# A nanobody against an Hpt domain-containing protein from Flavobacteriaceae

Target: MVKNDCFSSEIVDLSFLNEHLSFDMEQYSQMISLFLDQSKEKMVELKENVENEDFPAIKATAHFLKSSFTIMGLKSNYLLVEMETESLNGKDIEKINDLFDRVEDNYSKSIDEYKKILAAI

Starting nanobody, numbered sequentially along the chain: QVQLVESGGGLVQAGGSLRLSCAASRSIFFIIEMGWYRQAPGKQRELVADIIADVITEYADSVKGRFTIARDNAKNTAYLQMNSLKPEDTAVYYCNAIVFSNSISELWGQGTQVTVSS

Here is the predicted structure of the unmutated complex.
Amino acid sequence: MVKNDCFSSEIVDLSFLNEHLSFDMEQYSQMISLFLDQSKEKMVELKENVENEDFPAIKATAHFLKSSFTIMGLKSNYLLVEMETESLNGKDIEKINDLFDRVEDNYSKSIDEYKKILAAI
Amino acid sequence: QVQLVESGGGLVQAGGSLRLSCAASRSIFFIIEMGWYRQAPGKQRELVADIIADVITEYADSVKGRFTIARDNAKNTAYLQMNSLKPEDTAVYYCNAIVFSNSISELWGQGTQVTVSS
């Protein structure tokens, strides 16, 4: 492991991964790959939950994604917090749809960035 | 298999303190989040506290200022320090975790009873 070759990005915050994985490139690559695979499935699930106006499911899926986004440094994690809160309290589906669209936009850009990072390992 | 093992529950007088522990088994790639939920008789399970990546904590309004969540990553353990306990805190407390192992998955403990007497 080369300590001076910490990854950096203007799109995703890599500070958690760099600090906690001790630059074990196998684990770094494995975590990125798991995130890419699993988050895609969860984003599809969240979209369906929003389309179905299934507020308990929106809350649960947003909560799960929030944790993953935080670890992986996606800058839209605060939007998932708002989706979780809104699904519990106000249940304003128009607001939830707007939040989801903004999450989806940031997610797409973040996924493209992580694919570049994974290829550089 | 990854398992969550809870401890530290029991009976305590109002105003007292308890510290709950939740340990994950050694077969874990990485723990993203650990947290505590509680369920009183006749009520729905509710979030008490969680901690993501040792950095971001969230607390139910009813426990803010009284409860503190912390993690010890070397031991794969979360702690819930519960101070100034009230009879309303009486519930079964469940540990929860989101983990990276072969997949990203959610785990639940079996629960530990906390009873606060007046």

All structures and binding outcomes here are computed predictions, with no affinity measurements behind them.

## CDR1 and the surface around target M31

Q: Binder F29 rests on target Q27 and M31, while binder S105 grazes target F64. Before we order F29->D/S105->I, is it predicted to hurt binding?

A: Yes, predicted binding suffers, and the starting design stays. No reliable pose emerges. A charge beside greasy target M31 may be costly, but either substitution could be responsible.

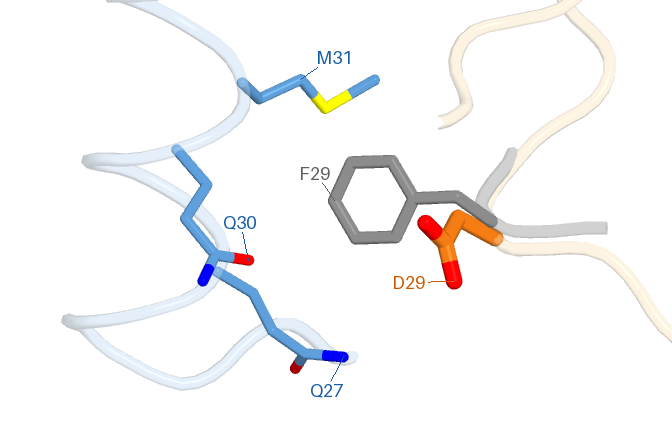
F29->D near target Q27, Q30 and M31, with the old side chain gray, the new one orange and target residues blue. Here and below, any dashes link polar atoms that lie close in one sampled model; a bond that most other predictions lack is treated as absent in the text.

Q: Binder F30 touches target F16 and M31, and binder A53 touches target F16. Would F30->L/A53->L help or hurt in the model?

A: Help, making this the best design so far. L30 meets target L21, F23 and M31, while L53 reaches target F16, L21 and I71. Together they probably cover this hydrophobic patch more fully.

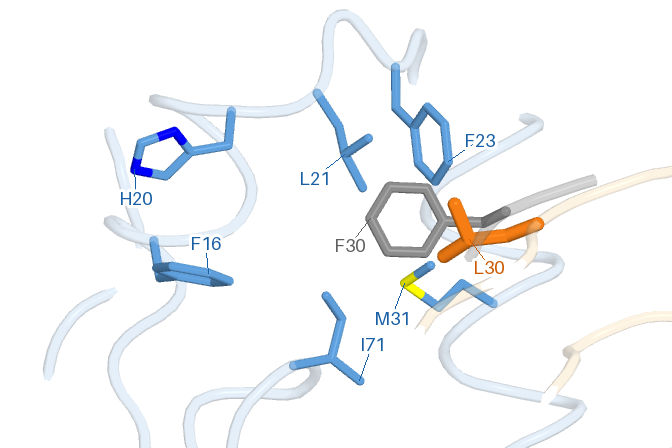
F30->L near target F16, L21, F23 and M31.

Q: Binder L30 lies against target L21, F23 and M31, and binder N102 skims target L34. Is L30->F/N102->R predicted to be favourable?

A: Yes, favourable, and both carry forward. F30 holds target F23 and M31, while R102 still only skims target L34. Binder V99 gains a backbone hydrogen bond to target Q38, and binder F100 gains target F35 and I71. These neighbouring adjustments may explain the gain, which neither substitution can claim alone.

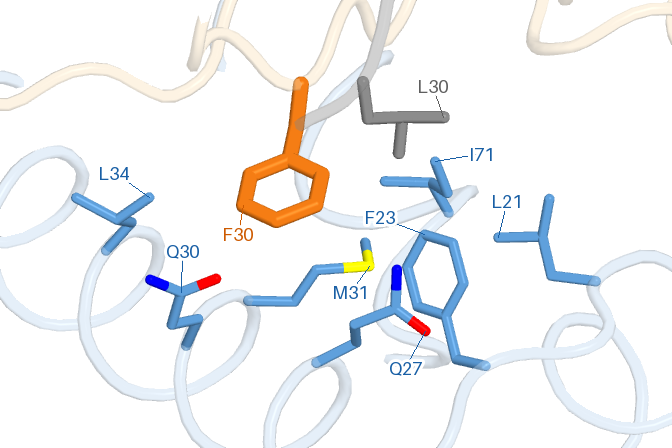
L30->F near target L21, F23 and M31.

## Around target F16, S67 and F64

Q: Binder E33 hydrogen-bonds to target H63 and S67, and binder L53 covers target F16, L21 and I71. Should we expect E33->L/L53->G to hurt binding?

A: Yes, badly, so the pair is dropped. The model cannot place the binder with confidence, plausibly because a polar anchor and a hydrophobic contact disappear together.

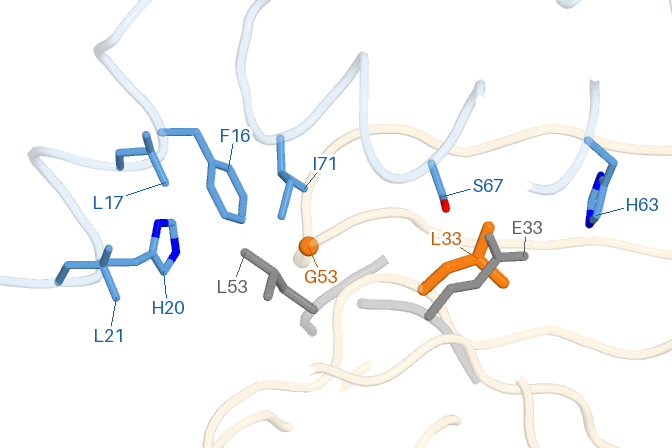
E33->L/L53->G near target F16, L21, H63, S67 and I71.

Q: Binder S105 now sits against target Q38 and F64. Would S105->L help or hurt the predicted interaction?

A: Hurt, by a large margin, and S105 stays. Leucine only brushes target F64, and binder V99 loses its bond to target Q38. The larger side chain probably fits poorly and displaces CDR3.

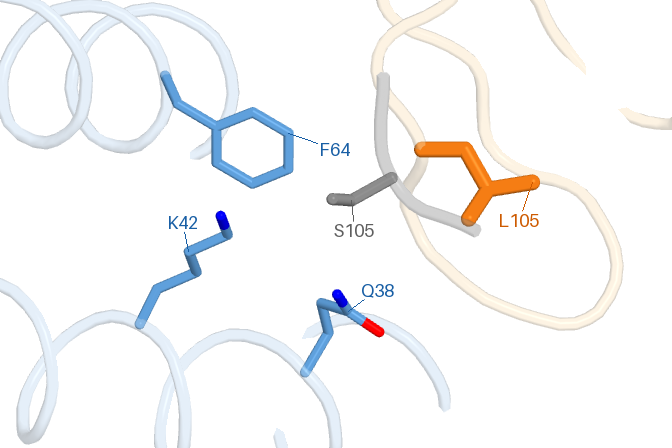
S105->L near target Q38, K42 and F64.

Q: Binder L53 contacts target F16, L21 and I71, and the backbone of binder S101 bonds to target Q38. Does the model find L53->S/S101->T favourable?

A: No, strongly unfavourable, so neither is kept. There is no trustworthy pose to inspect. Serine seems a poor partner for that oily patch, though threonine may contribute too.

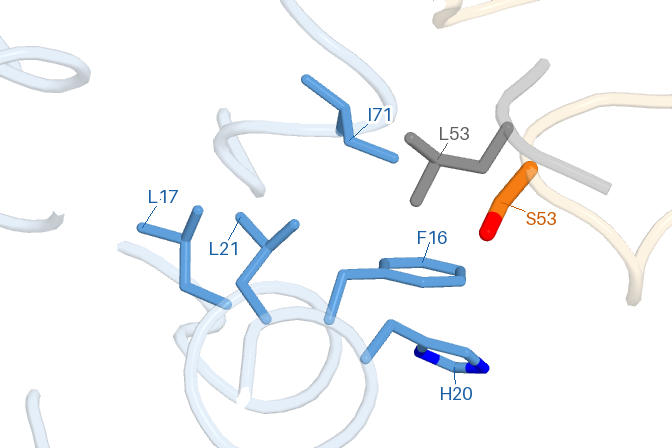
L53->S near target F16, L21 and I71.

Q: Binder L53 again starts against target F16, L21 and I71. Before we order L53->M alone, is it predicted to hurt?

A: Yes, predicted binding suffers greatly, and L53 stays. Methionine keeps target F16 and I71 but trades L21 for H20, and two CDR3 backbone bonds to target Q38 vanish. Hydrophobicity alone seems insufficient, so leucine's branched shape may matter.

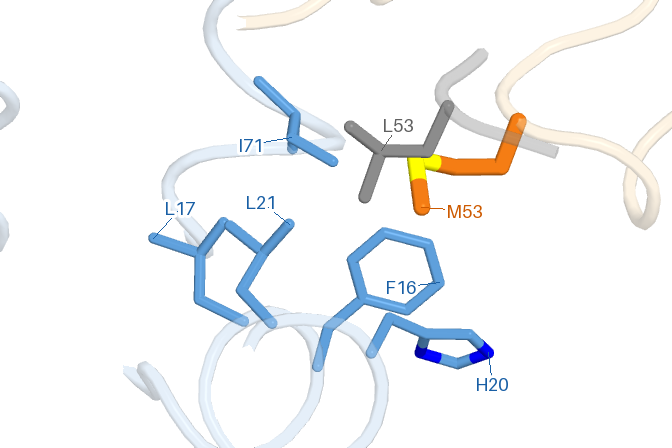
L53->M near target F16, H20, L21 and I71.

Q: With binder E33 bonded to target H63 and S67, and binder L53 on target F16, L21 and I71, would E33->L/L53->A help or hurt in the model?

A: Hurt, severely, and both are discarded. L33 touches target S67 without hydrogen bonding, and A53 reaches only target F16. Both losses probably count.

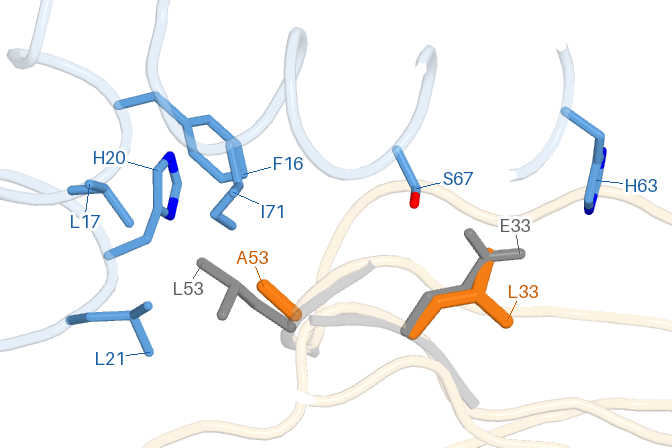
E33->L/L53->A near target F16, H63, S67 and I71.

Q: Binder F30 leans on target F23 and M31, and binder E33 bonds to target H63 and S67. Is F30->L/E33->Q favourable for predicted binding?

A: No, unfavourable, so the best design so far stands. L30 adds target L21, but Q33 bonds only to target S67. Losing the ring, the charge or both could explain the decline.

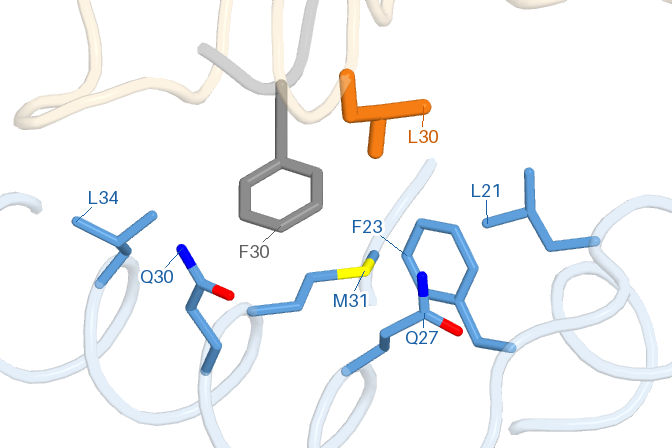
F30->L near target L21, F23 and M31.

Q: Binder E33 bonds to target H63 and S67, while binder F100 nestles among target M31, L34, F35, S68, I71 and M72. Should we expect E33->A/F100->L to hurt binding?

A: Yes, heavily, and the pair is set aside. No dependable pose forms. Alanine cannot make glutamate's bonds and leucine probably underfills the pocket, but this round cannot separate the two.

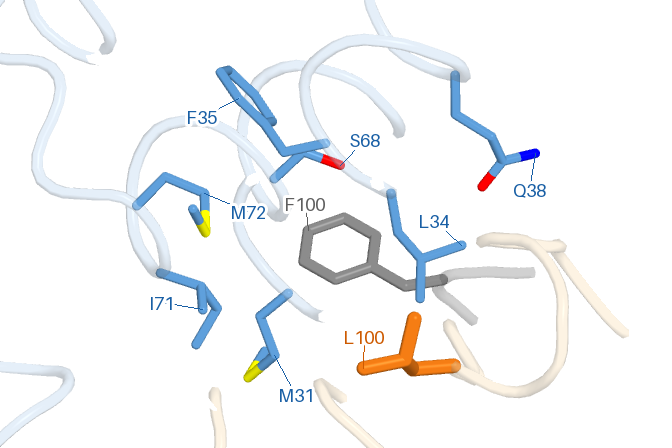
F100->L near target M31, L34, F35, I71 and M72.

## CDR3 against the target helices

Q: Binder I98 presses against target F64. Would I98->Q help or hurt the modelled interaction?

A: Help, and this becomes the best design so far. Glutamine keeps that contact and adds a hydrogen bond to the backbone of target F64, which may explain the gain. It comes despite binder E33 losing its bond to target H63.

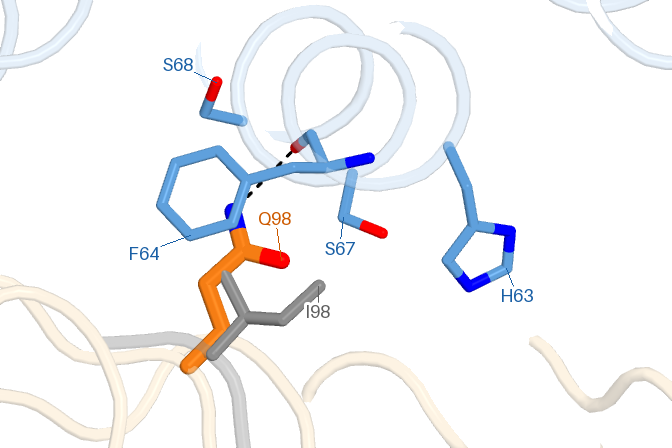
I98->Q near target H63, F64, S67 and S68.

Q: Binder F100 now contacts target M31, L34, F35, Q38 and M72. Is F100->T predicted to be favourable?

A: No, unfavourable, and F100 stays. Threonine retains only target M31 and L34, so it is probably too short to fill this largely hydrophobic pocket.

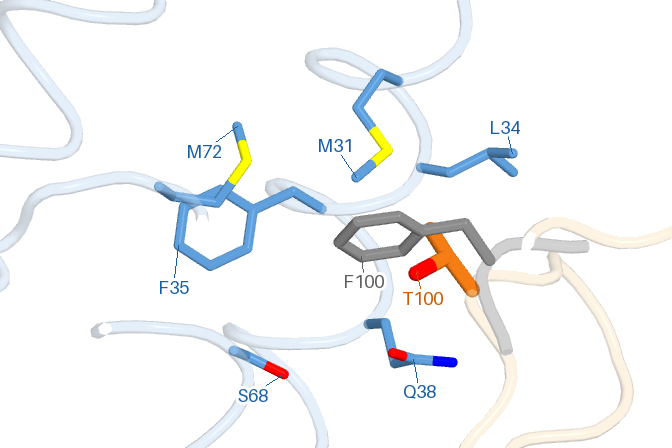
F100->T near target M31, L34, F35, Q38 and M72.

## CDR2 and the patch around target F16

Q: Binder F30 spans target L21, F23, M31 and I71, and binder L53 meets target F16 and I71. Before we order F30->M/L53->D, is it predicted to hurt?

A: Yes, predicted binding suffers, so neither carries forward. M30 keeps just target L21 and M31, and D53 just target F16. A new salt bridge from binder R102 to target D37 apparently cannot offset the thinner packing.

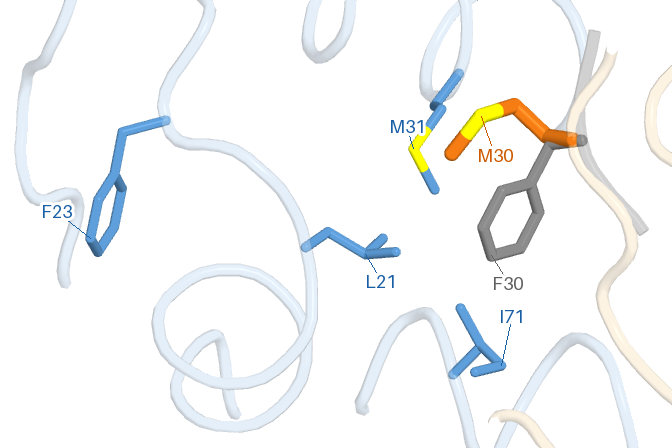
F30->M near target L21, F23, M31 and I71.

Q: Binder L53 and I56 both touch target F16, and L53 also reaches target I71. Would L53->S/I56->F help or hurt in the model?

A: Hurt, and the pair is dropped. S53 loses target I71, while F56 moves from target F16 to T70. The hydrophobic patch is probably left less well covered.

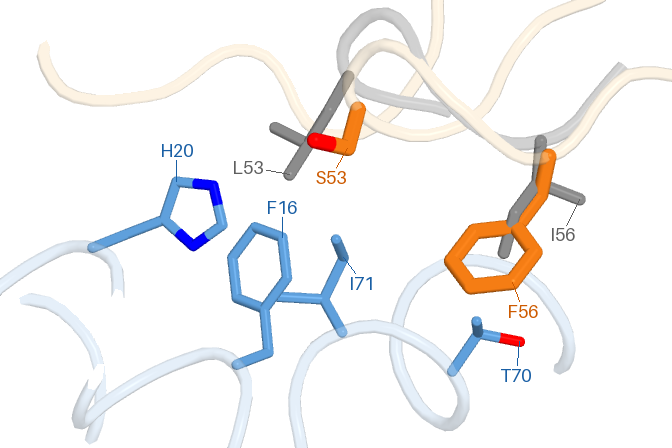
L53->S/I56->F near target F16, T70 and I71.

Q: Binder I56 rests on target F16, and binder E106 grazes target F64. Is I56->F/E106->T favourable for predicted binding?

A: It is about neutral, so the best design so far is unchanged. F56 touches target F16 and T70, while T106 remains peripheral. The ring seems tolerated, which points to S53 as the likelier problem in the previous round.

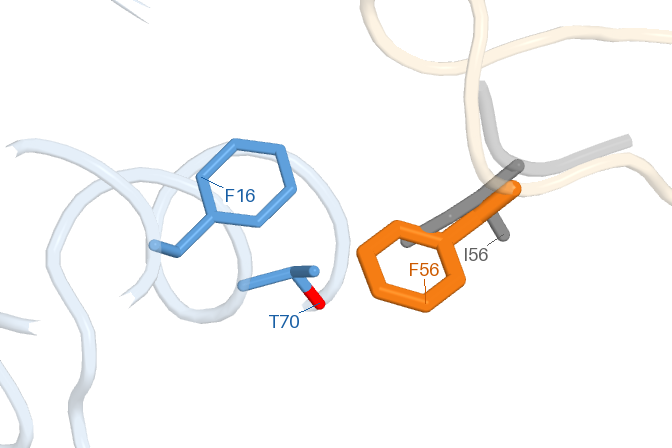
I56->F near target F16 and T70.

## Where CDR1 and its neighbours meet the target

Q: Binder I32 lies on target S67 and I71, and binder L53 on target F16 and I71. Should we expect I32->R/L53->G to hurt binding?

A: Yes, greatly, and both are discarded. R32 bonds to target S67 and touches F64, S68 and I71, but G53 makes almost no contact. The binder shifts, pulling its F29 off target F23, Q27 and Q30. Arginine's bulk, the missing leucine or both may drive this.

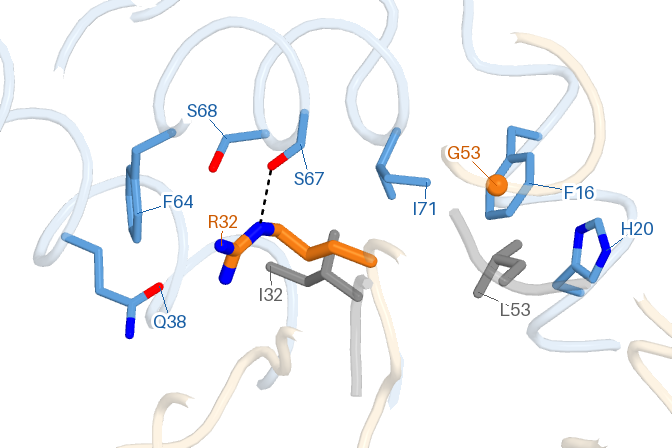
I32->R/L53->G near target F16, F64, S67, S68 and I71.

Q: Binder Q98 touches target F64 and bonds to its backbone. Would Q98->F help or hurt the predicted interaction?

A: Neither, really, and Q98 stays. Phenylalanine lies against target H63 and F64, and binder E33 regains its bond to target H63. These contacts may make up for the lost backbone bond.

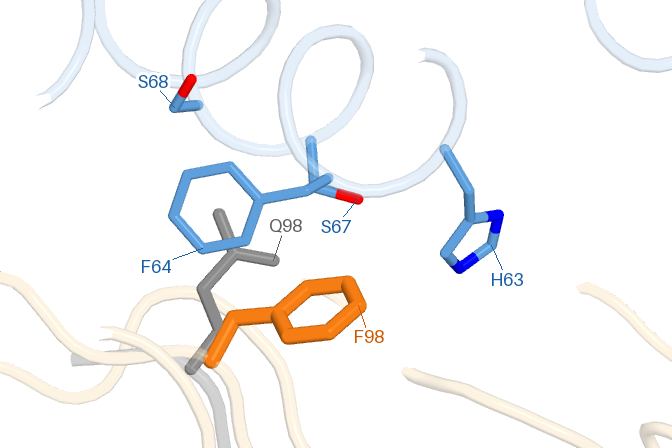
Q98->F near target H63, F64 and S67.

Q: Binder F29 spreads over target F23, Q27, Q30, M31 and L34, while binder I104 skims target Q38. Does the model find F29->Y/I104->L favourable?

A: No, unfavourable, so neither is kept. Y29 only brushes target Q30, and L104 remains marginal. Tyrosine's hydroxyl may keep the ring from settling, although this substitution is not tested alone.

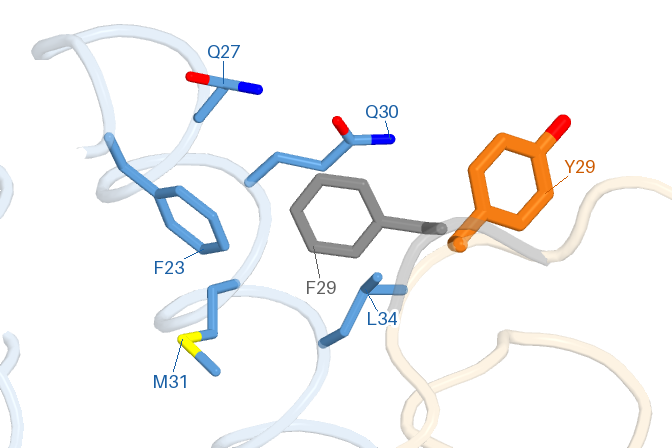
F29->Y near target F23, Q27, Q30, M31 and L34.

## What the target wants from a binder

The best design overall carries A53->L/I98->Q/N102->R. It has a confidently modelled interface and is predicted to bind far better than the starting nanobody.

Its sequence: QVQLVESGGGLVQAGGSLRLSCAASRSIFFIIEMGWYRQAPGKQRELVADIILDVITEYADSVKGRFTIARDNAKNTAYLQMNSLKPEDTAVYYCNAQVFSRSISELWGQGTQVTVSS

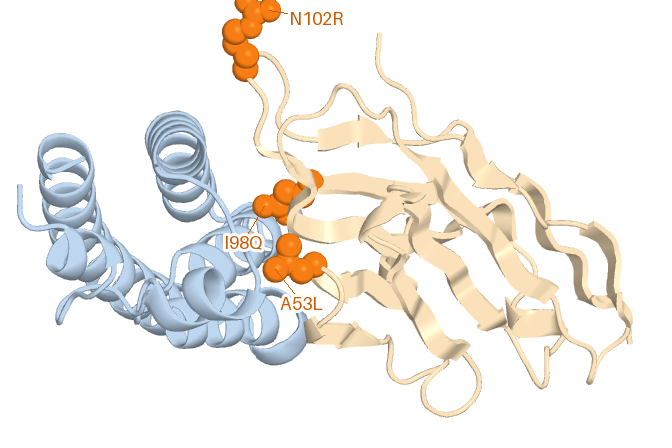
The whole final complex, with the target pale blue, the binder pale orange and side chains that differ from the start as orange spheres.

The predictions favour close hydrophobic packing from all three loops. Binder F29 and F30 cover the surface around target F23 and M31, binder L53 meets target F16 and I71, and binder F100 fills the pocket at target L34, F35 and M72. Single substitutions support L53 and F100, while the case for F29, F30 and I32 rests on paired changes.

Polar contacts complete the modelled interface. Binder E33 bonds to target S67, and every pair that replaces it fares worse. Binder E58 forms a salt bridge with target K66, and the backbone of binder V99 bonds to target Q38. At binder position 98, glutamine beats isoleucine and phenylalanine does about as well as glutamine. Position 56 appears to tolerate a ring, and R102 has no separately demonstrated benefit.

The predictions argue against small, polar or charged residues at binder position 53, and even methionine there. They also disfavour shrinking binder F100 or replacing the small S105 with a bulky aliphatic side chain.